# Nanobody design against a syntaxin-22-like protein

The target was a syntaxin-22-like protein from Petrosaviidae.

Target sequence: MSFQDLQSGGGGGGGGGGGGRRDPSQELASGIFRITTAVNTFQRLVNTIGTPKDTPDLRERLHKTRQHIGQLVKDTSAKLKQESENNQNTKVSVSKKIADAKLLKDFEAILKEFQKAQRLAAERETAYAPLENKE

Starting nanobody, numbered sequentially along the chain: EVQLVESGGGLVQAGGSLRLSCAASGSISFIFEMGWYRQAPGKQRVVVASIIGGSFTDYSNSVKGRFTISRDNAKNTVYLQMNSLKPEDTAVYYCWLRAGLRLSYWGQGTQVTVSS

Backbone model:
Amino acid sequence: MSFQDLQSGGGGGGGGGGGGRRDPSQELASGIFRITTAVNTFQRLVNTIGTPKDTPDLRERLHKTRQHIGQLVKDTSAKLKQESENNQNTKVSVSKKIADAKLLKDFEAILKEFQKAQRLAAERETAYAPLENKE
Amino acid sequence: EVQLVESGGGLVQAGGSLRLSCAASGSISFIFEMGWYRQAPGKQRVVVASIIGGSFTDYSNSVKGRFTISRDNAKNTVYLQMNSLKPEDTAVYYCWLRAGLRLSYWGQGTQVTVSS
């Protein structure tokens, strides 16, 4: 995947109910939820490094989870970039602007947590070798 | 009101390097994402690189491995280190930032010209 805009290639933004105009706040909230869930999983895997359950299989799950989070972040960011091409929309209510700002702060916060977890993972991966399953 | 001021553009021979910088000033309480777009003559403006927070970067395929984006959050400044420049990198480079879901700003642009 070369350009992040390619991640929205399957985008069927048209149509009825929720999909027609596509609410950027709902897309962002959904993306943050998925990222948060994956980051929580990643943190648990990181905390398992250096314990008796630290096996090559665990290290593979850690790597796959890291890649998954990366993709979720790219997908969410690509949708935000598409919305910026539509110009600044100052017609939203004050309460909507406040809610949107909180969503972006939540997004940044979970990315900082992920960054912290990645640093801890690198430290623990350096400090410990995985325990092999015995034959 | 937010202003973006680009610097570092210029003329360079193919294979050379340039470092662009862009400082954001004004009433800024929160910057979610910063990045660089470019527009070659007769072409549409396209994204080159972007960074969320201090660490989540994304690059167009045409610049991966040659360009590096970084950000100094304390100075509200974004940088683009451009190495191994090619004539096809010739364009006006625009800084941009996102300060809200529907709130973004653009710089005036800086010319980069790569001669063969």

All structures and binding outcomes here were computed, not measured.

## Round 1: L103I and S104N

In the binder's CDR3, L103 grazed target Q88, and S104 made a backbone hydrogen bond to it. The L103I/S104N variant was predicted to bind better and became the reference, the best design so far. I103 brushed target N89, while N104 made a backbone hydrogen bond to N89 and both packed and hydrogen-bonded with target S84. The longer amide may have anchored the loop, though neither mutation was tested alone.

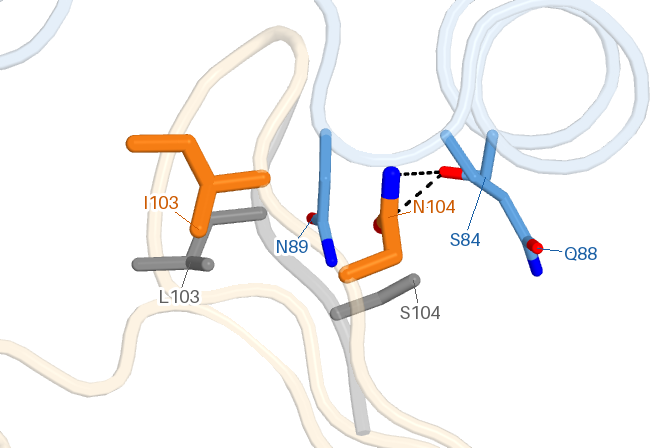
L103I and S104N near target S84, Q88 and N89, with old side chains gray, new ones orange and target residues blue. Only one of the repeated predictions is pictured each time, with dashes for its possible hydrogen bonds; a bond that most other predictions lack is treated as absent in the text.

## Round 2: F32L and I52T

Binder F32 in CDR1 packed against target L104, F107 and E108, and I52 in CDR2 against target L111. Together, F32L and I52T greatly weakened predicted binding. No reliable pose emerged. Both mutations removed nonpolar surface facing a hydrophobic patch, and either could have been responsible.

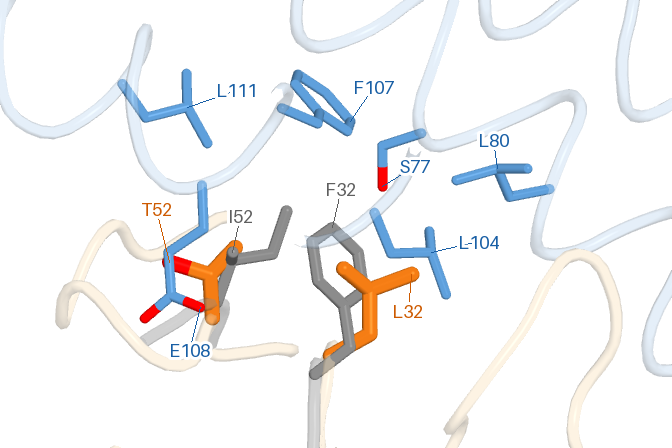
F32L and I52T on the reference pose, with target L104, F107 and L111.

## Round 3: I52E

I52E put an acid where the binder's isoleucine met target L111. The predicted call was a large reduction in binding, and the variant could not be placed with confidence. A carboxylate was probably costly to bury against leucine.

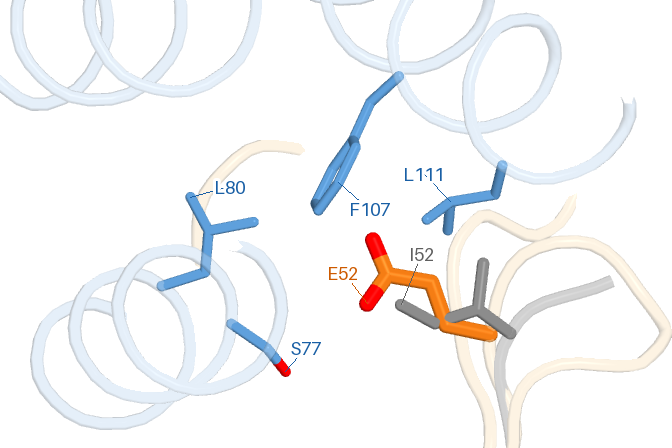
I52E on the reference pose, with target L80, F107 and L111.

## Round 4: F32K and R102L

Binder F32 lay against target L104, F107 and E108. R102 in CDR3 formed salt bridges with target D23 and D100, packed on P24 and shared a backbone hydrogen bond with N89, close to the like-charged K96. With F32K and R102L, the binder was predicted to hold the target far more loosely, and its position was uncertain. Burying a lysine, losing the salt bridges or both might explain this.

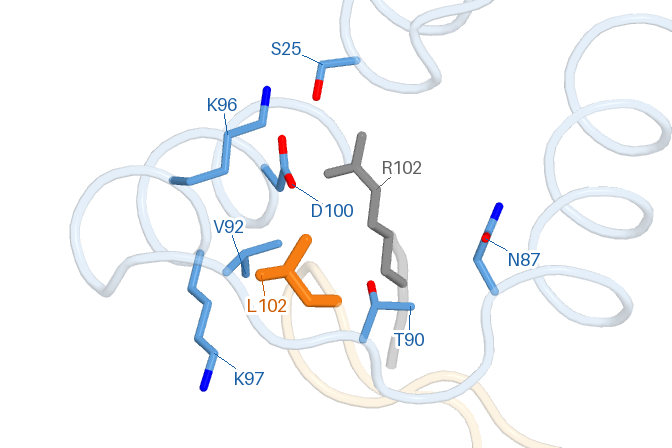
R102L on the reference pose, with target residues including K96 and D100.

## Round 5: F56W

F56W enlarged a CDR2 ring that rested on target V73 and L111. The modelled interface bound better, and the mutation joined the reference. W56 kept both contacts and added target F114 and Q115, suggesting that the broader indole covered more of this largely nonpolar helical surface.

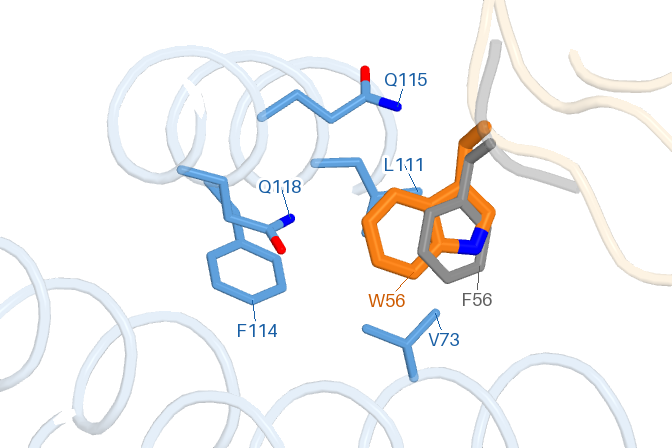
F56W with target V73, L111, F114, Q115 and Q118.

## Round 6: W56L

Binder W56 spanned target V73, L111, F114 and Q115. W56L sharply weakened predicted binding. Leucine retained only V73, the pose shifted, and binder E33 lost its salt bridge to target K81. The order of tryptophan, then phenylalanine, then leucine suggested that this site rewarded a large aromatic surface.

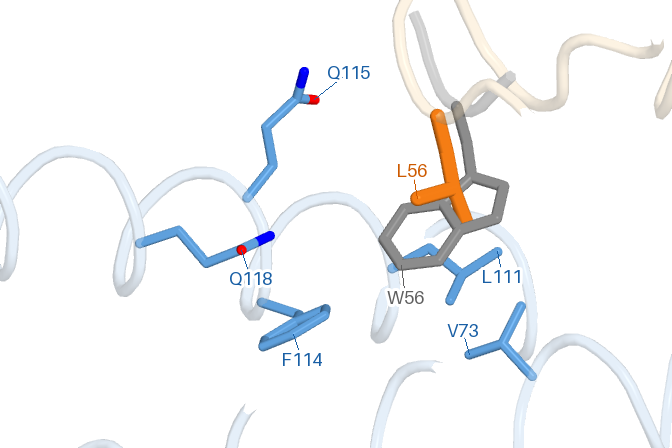
W56L with target V73, L111, F114, Q115 and Q118.

## Round 7: F32I

F32I replaced the binder ring that sat against target L80, L104, F107 and E108. The prediction was a steep drop in binding, with no dependable pose. Hydrophobicity alone was apparently insufficient: a shorter, branched side chain probably could not fill the space occupied by the flat ring.

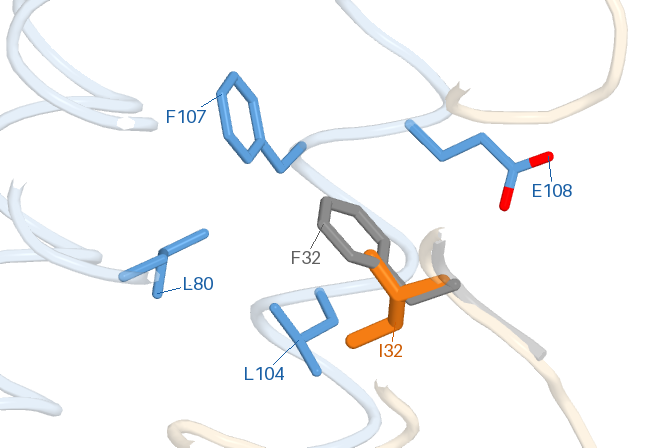
F32I on the reference pose, with target L80, L104, F107 and E108.

## Round 8: I103W

In the current reference, binder I103 packed against target K97. The I103W variant was expected to bind more loosely. Tryptophan only skimmed target Q88 and T90, and framework V47 lost its contact with target K81. The bulky ring seemed to find no snug site beside this target loop.

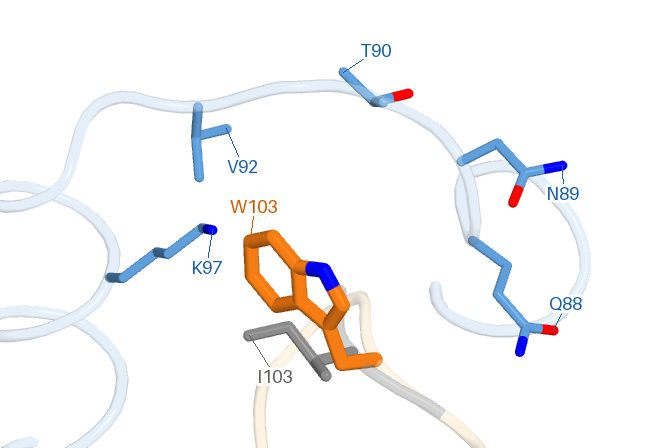
I103W with target Q88, N89, T90, V92 and K97.

## Round 9: R98V

R98 in the binder's CDR3 packed on target L80 and hydrogen-bonded to both its backbone and target S84. For R98V, the computed interface bound far worse, and no convincing pose was found. Valine is short and has no side-chain hydrogen-bond donor, so it probably could not replace either role.

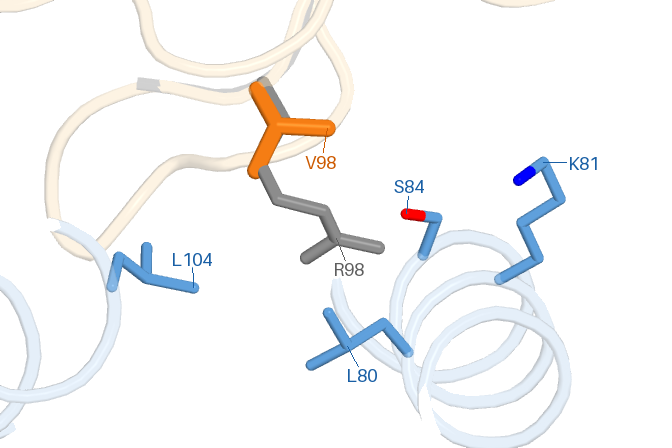
R98V on the reference pose, with target L80, K81, S84 and L104.

## Round 10: R102H

In this model of the reference, binder R102 only packed on target P24. R102H left predicted binding about as it was and was not kept. Histidine preserved the P24 contact. The arginine's salt bridges came and went between models, so they may have contributed little.

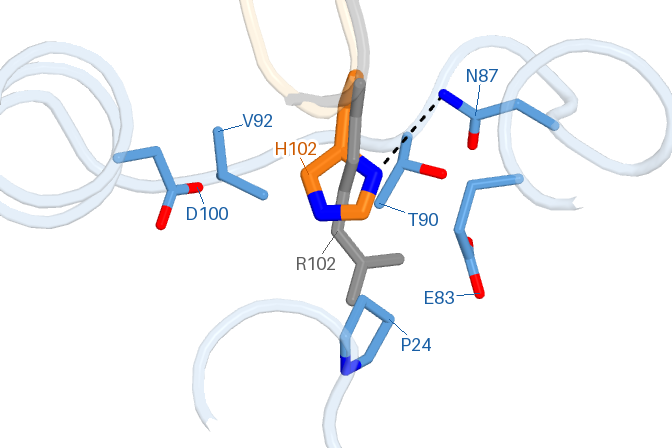
R102H with target residues including P24 and D100.

## Round 11: F32Y

F32Y added a hydroxyl to the binder ring contacting target L80, L104, F107 and E108. The predicted call was reduced binding. Y32 kept only L104, although binder I52 picked up target E108. With the other substitutions here, this suggested a close-fitting site that suited an aromatic ring but had little room for a polar tip.

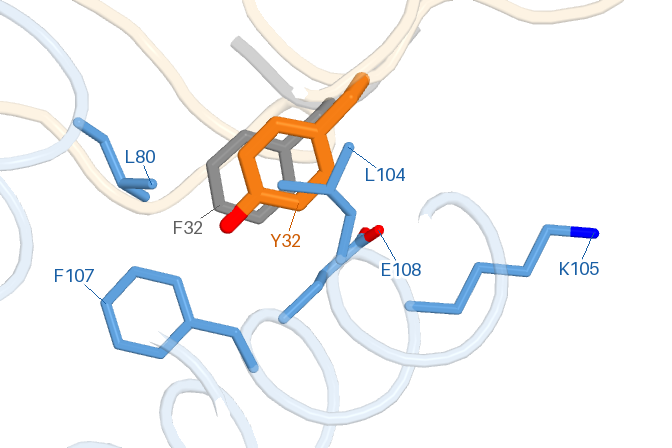
F32Y with target L80, L104, K105, F107 and E108.

## Round 12: F30Y and L101I

Binder F30 in CDR1 packed on target L104 and K105, and L101 in CDR3 on target P24, S25 and D100. With F30Y and L101I, the binder was predicted to grip more tightly, and both entered the reference. Y30 gave up L104 but kept K105 and hydrogen-bonded to target E108. I101 retained the leucine's contacts and added target L28, L80 and L104. The new hydrogen bond, the fuller nonpolar packing or both could have produced the gain.

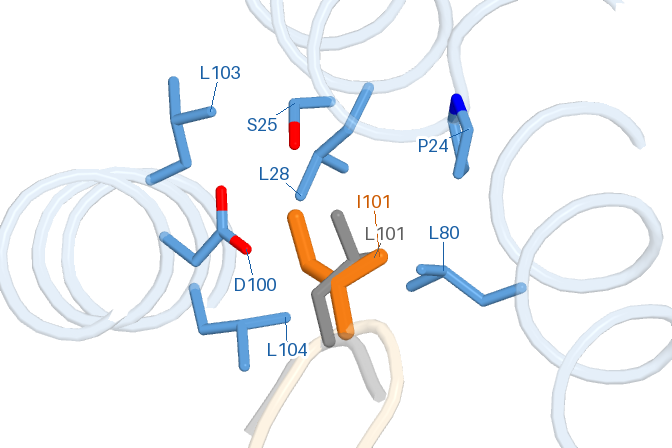
L101I with target residues including P24, L28, L80 and L104.

## Round 13: G54R

Binder G54 in CDR2 had no stable contact with the target. For G54R, the modelled interface bound much as before, and the reference stood. Arginine found no steady partner either, probably because this position lay clear of the interface.

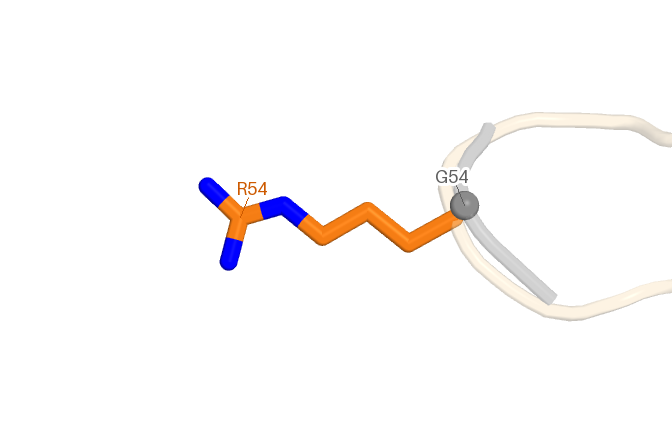
G54R, with no target residue near enough to draw.

## Round 14: W96Q and I101R

In CDR3, binder W96 packed and hydrogen-bonded with target S84, while I101 sat among target P24, S25, L28, L80, D100 and L104. W96Q with I101R severely weakened predicted binding. Q96 made no steady contact and R101 merely grazed S84 and L104. The pose moved, and binder R102 lost target D23 and P24. A charge in the mostly nonpolar site at 101 was a plausible cause, but so was losing the tryptophan.

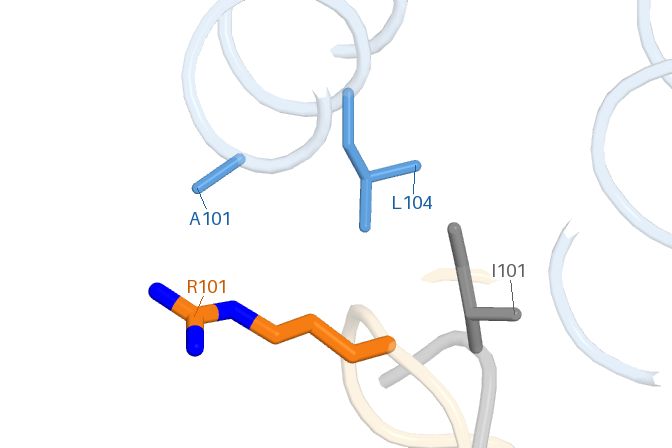
I101R with target A101 and L104, the earlier binder laid onto the new pose.

## Round 15: G54R and A99T

Binder G54 lacked a steady partner, and A99 in CDR3 only brushed target L104. The prediction for G54R with A99T was essentially no change in binding, and neither was kept. R54 again had no lasting contact, and T99 touched L104 just as lightly. Both positions seemed peripheral.

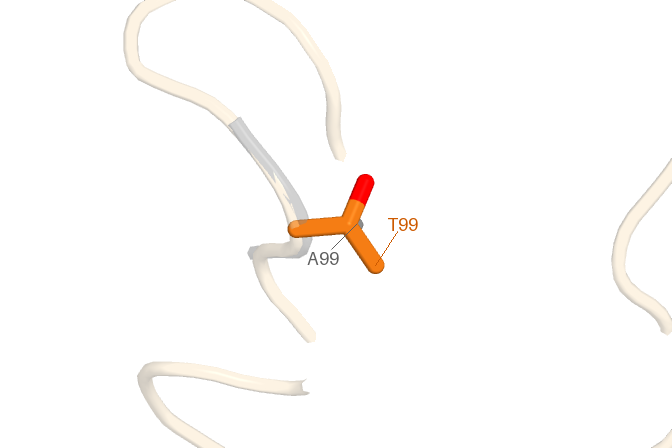
A99T, with no target residue near enough to draw.

## Round 16: Y30P and Y105N

Binder Y30 packed on target K105 and hydrogen-bonded to E108, while Y105 in CDR3 lightly touched target N89. With Y30P and Y105N, the binder was expected to hold more loosely. Neither new residue made a steady contact, and binder R102 lost its salt bridge to target D100. Losing the Y30 contacts was a likely contributor, though the pairing left this unproven.

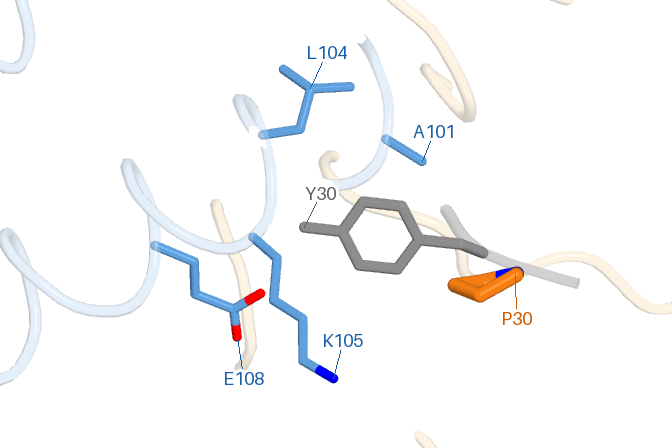
Y30P with target A101, L104, K105 and E108.

## What the target favored

The best design came from round 12 and carried F30Y, F56W, L101I, L103I and S104N. It was predicted to bind far better than the starting nanobody, with a confidently modelled interface.

Final sequence: EVQLVESGGGLVQAGGSLRLSCAASGSISYIFEMGWYRQAPGKQRVVVASIIGGSWTDYSNSVKGRFTISRDNAKNTVYLQMNSLKPEDTAVYYCWLRAGIRINYWGQGTQVTVSS

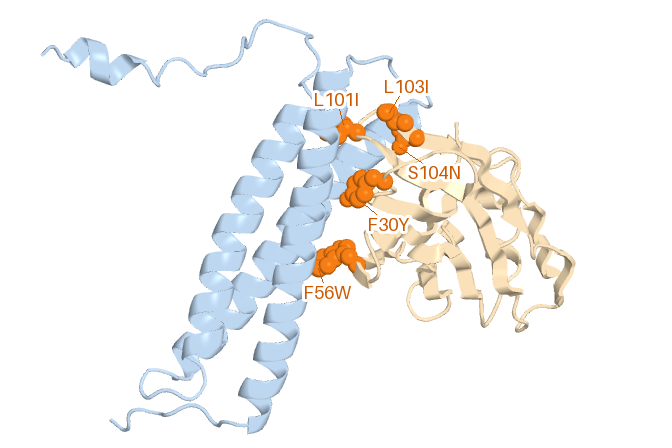
The final complex, with the target pale blue, the binder pale orange and side chains changed from the start as orange spheres.

The predictions favored close nonpolar packing along the target's helices: phenylalanine at binder position 32 against target L80, L104 and F107, isoleucine at 52 against L111, and tryptophan at 56 across V73, L111 and F114. Isoleucine at 101 also packed well, though it was introduced only alongside F30Y.

Among polar contacts, the predictions supported keeping binder R98 for its bonds to target S84 and the L80 backbone. The best model also paired binder E33 with target K81, Y30 with E108, and W96 and N104 with S84, although their separate contributions were not established. Binder positions 54, 99 and 102 tolerated arginine, threonine and histidine, respectively, without predicted gain.

The predictions argued against an aliphatic side chain or tyrosine at binder position 32, leucine at 56, a short nonpolar residue at 98, tryptophan at 103, and charge facing the hydrophobic patch, most clearly at 52.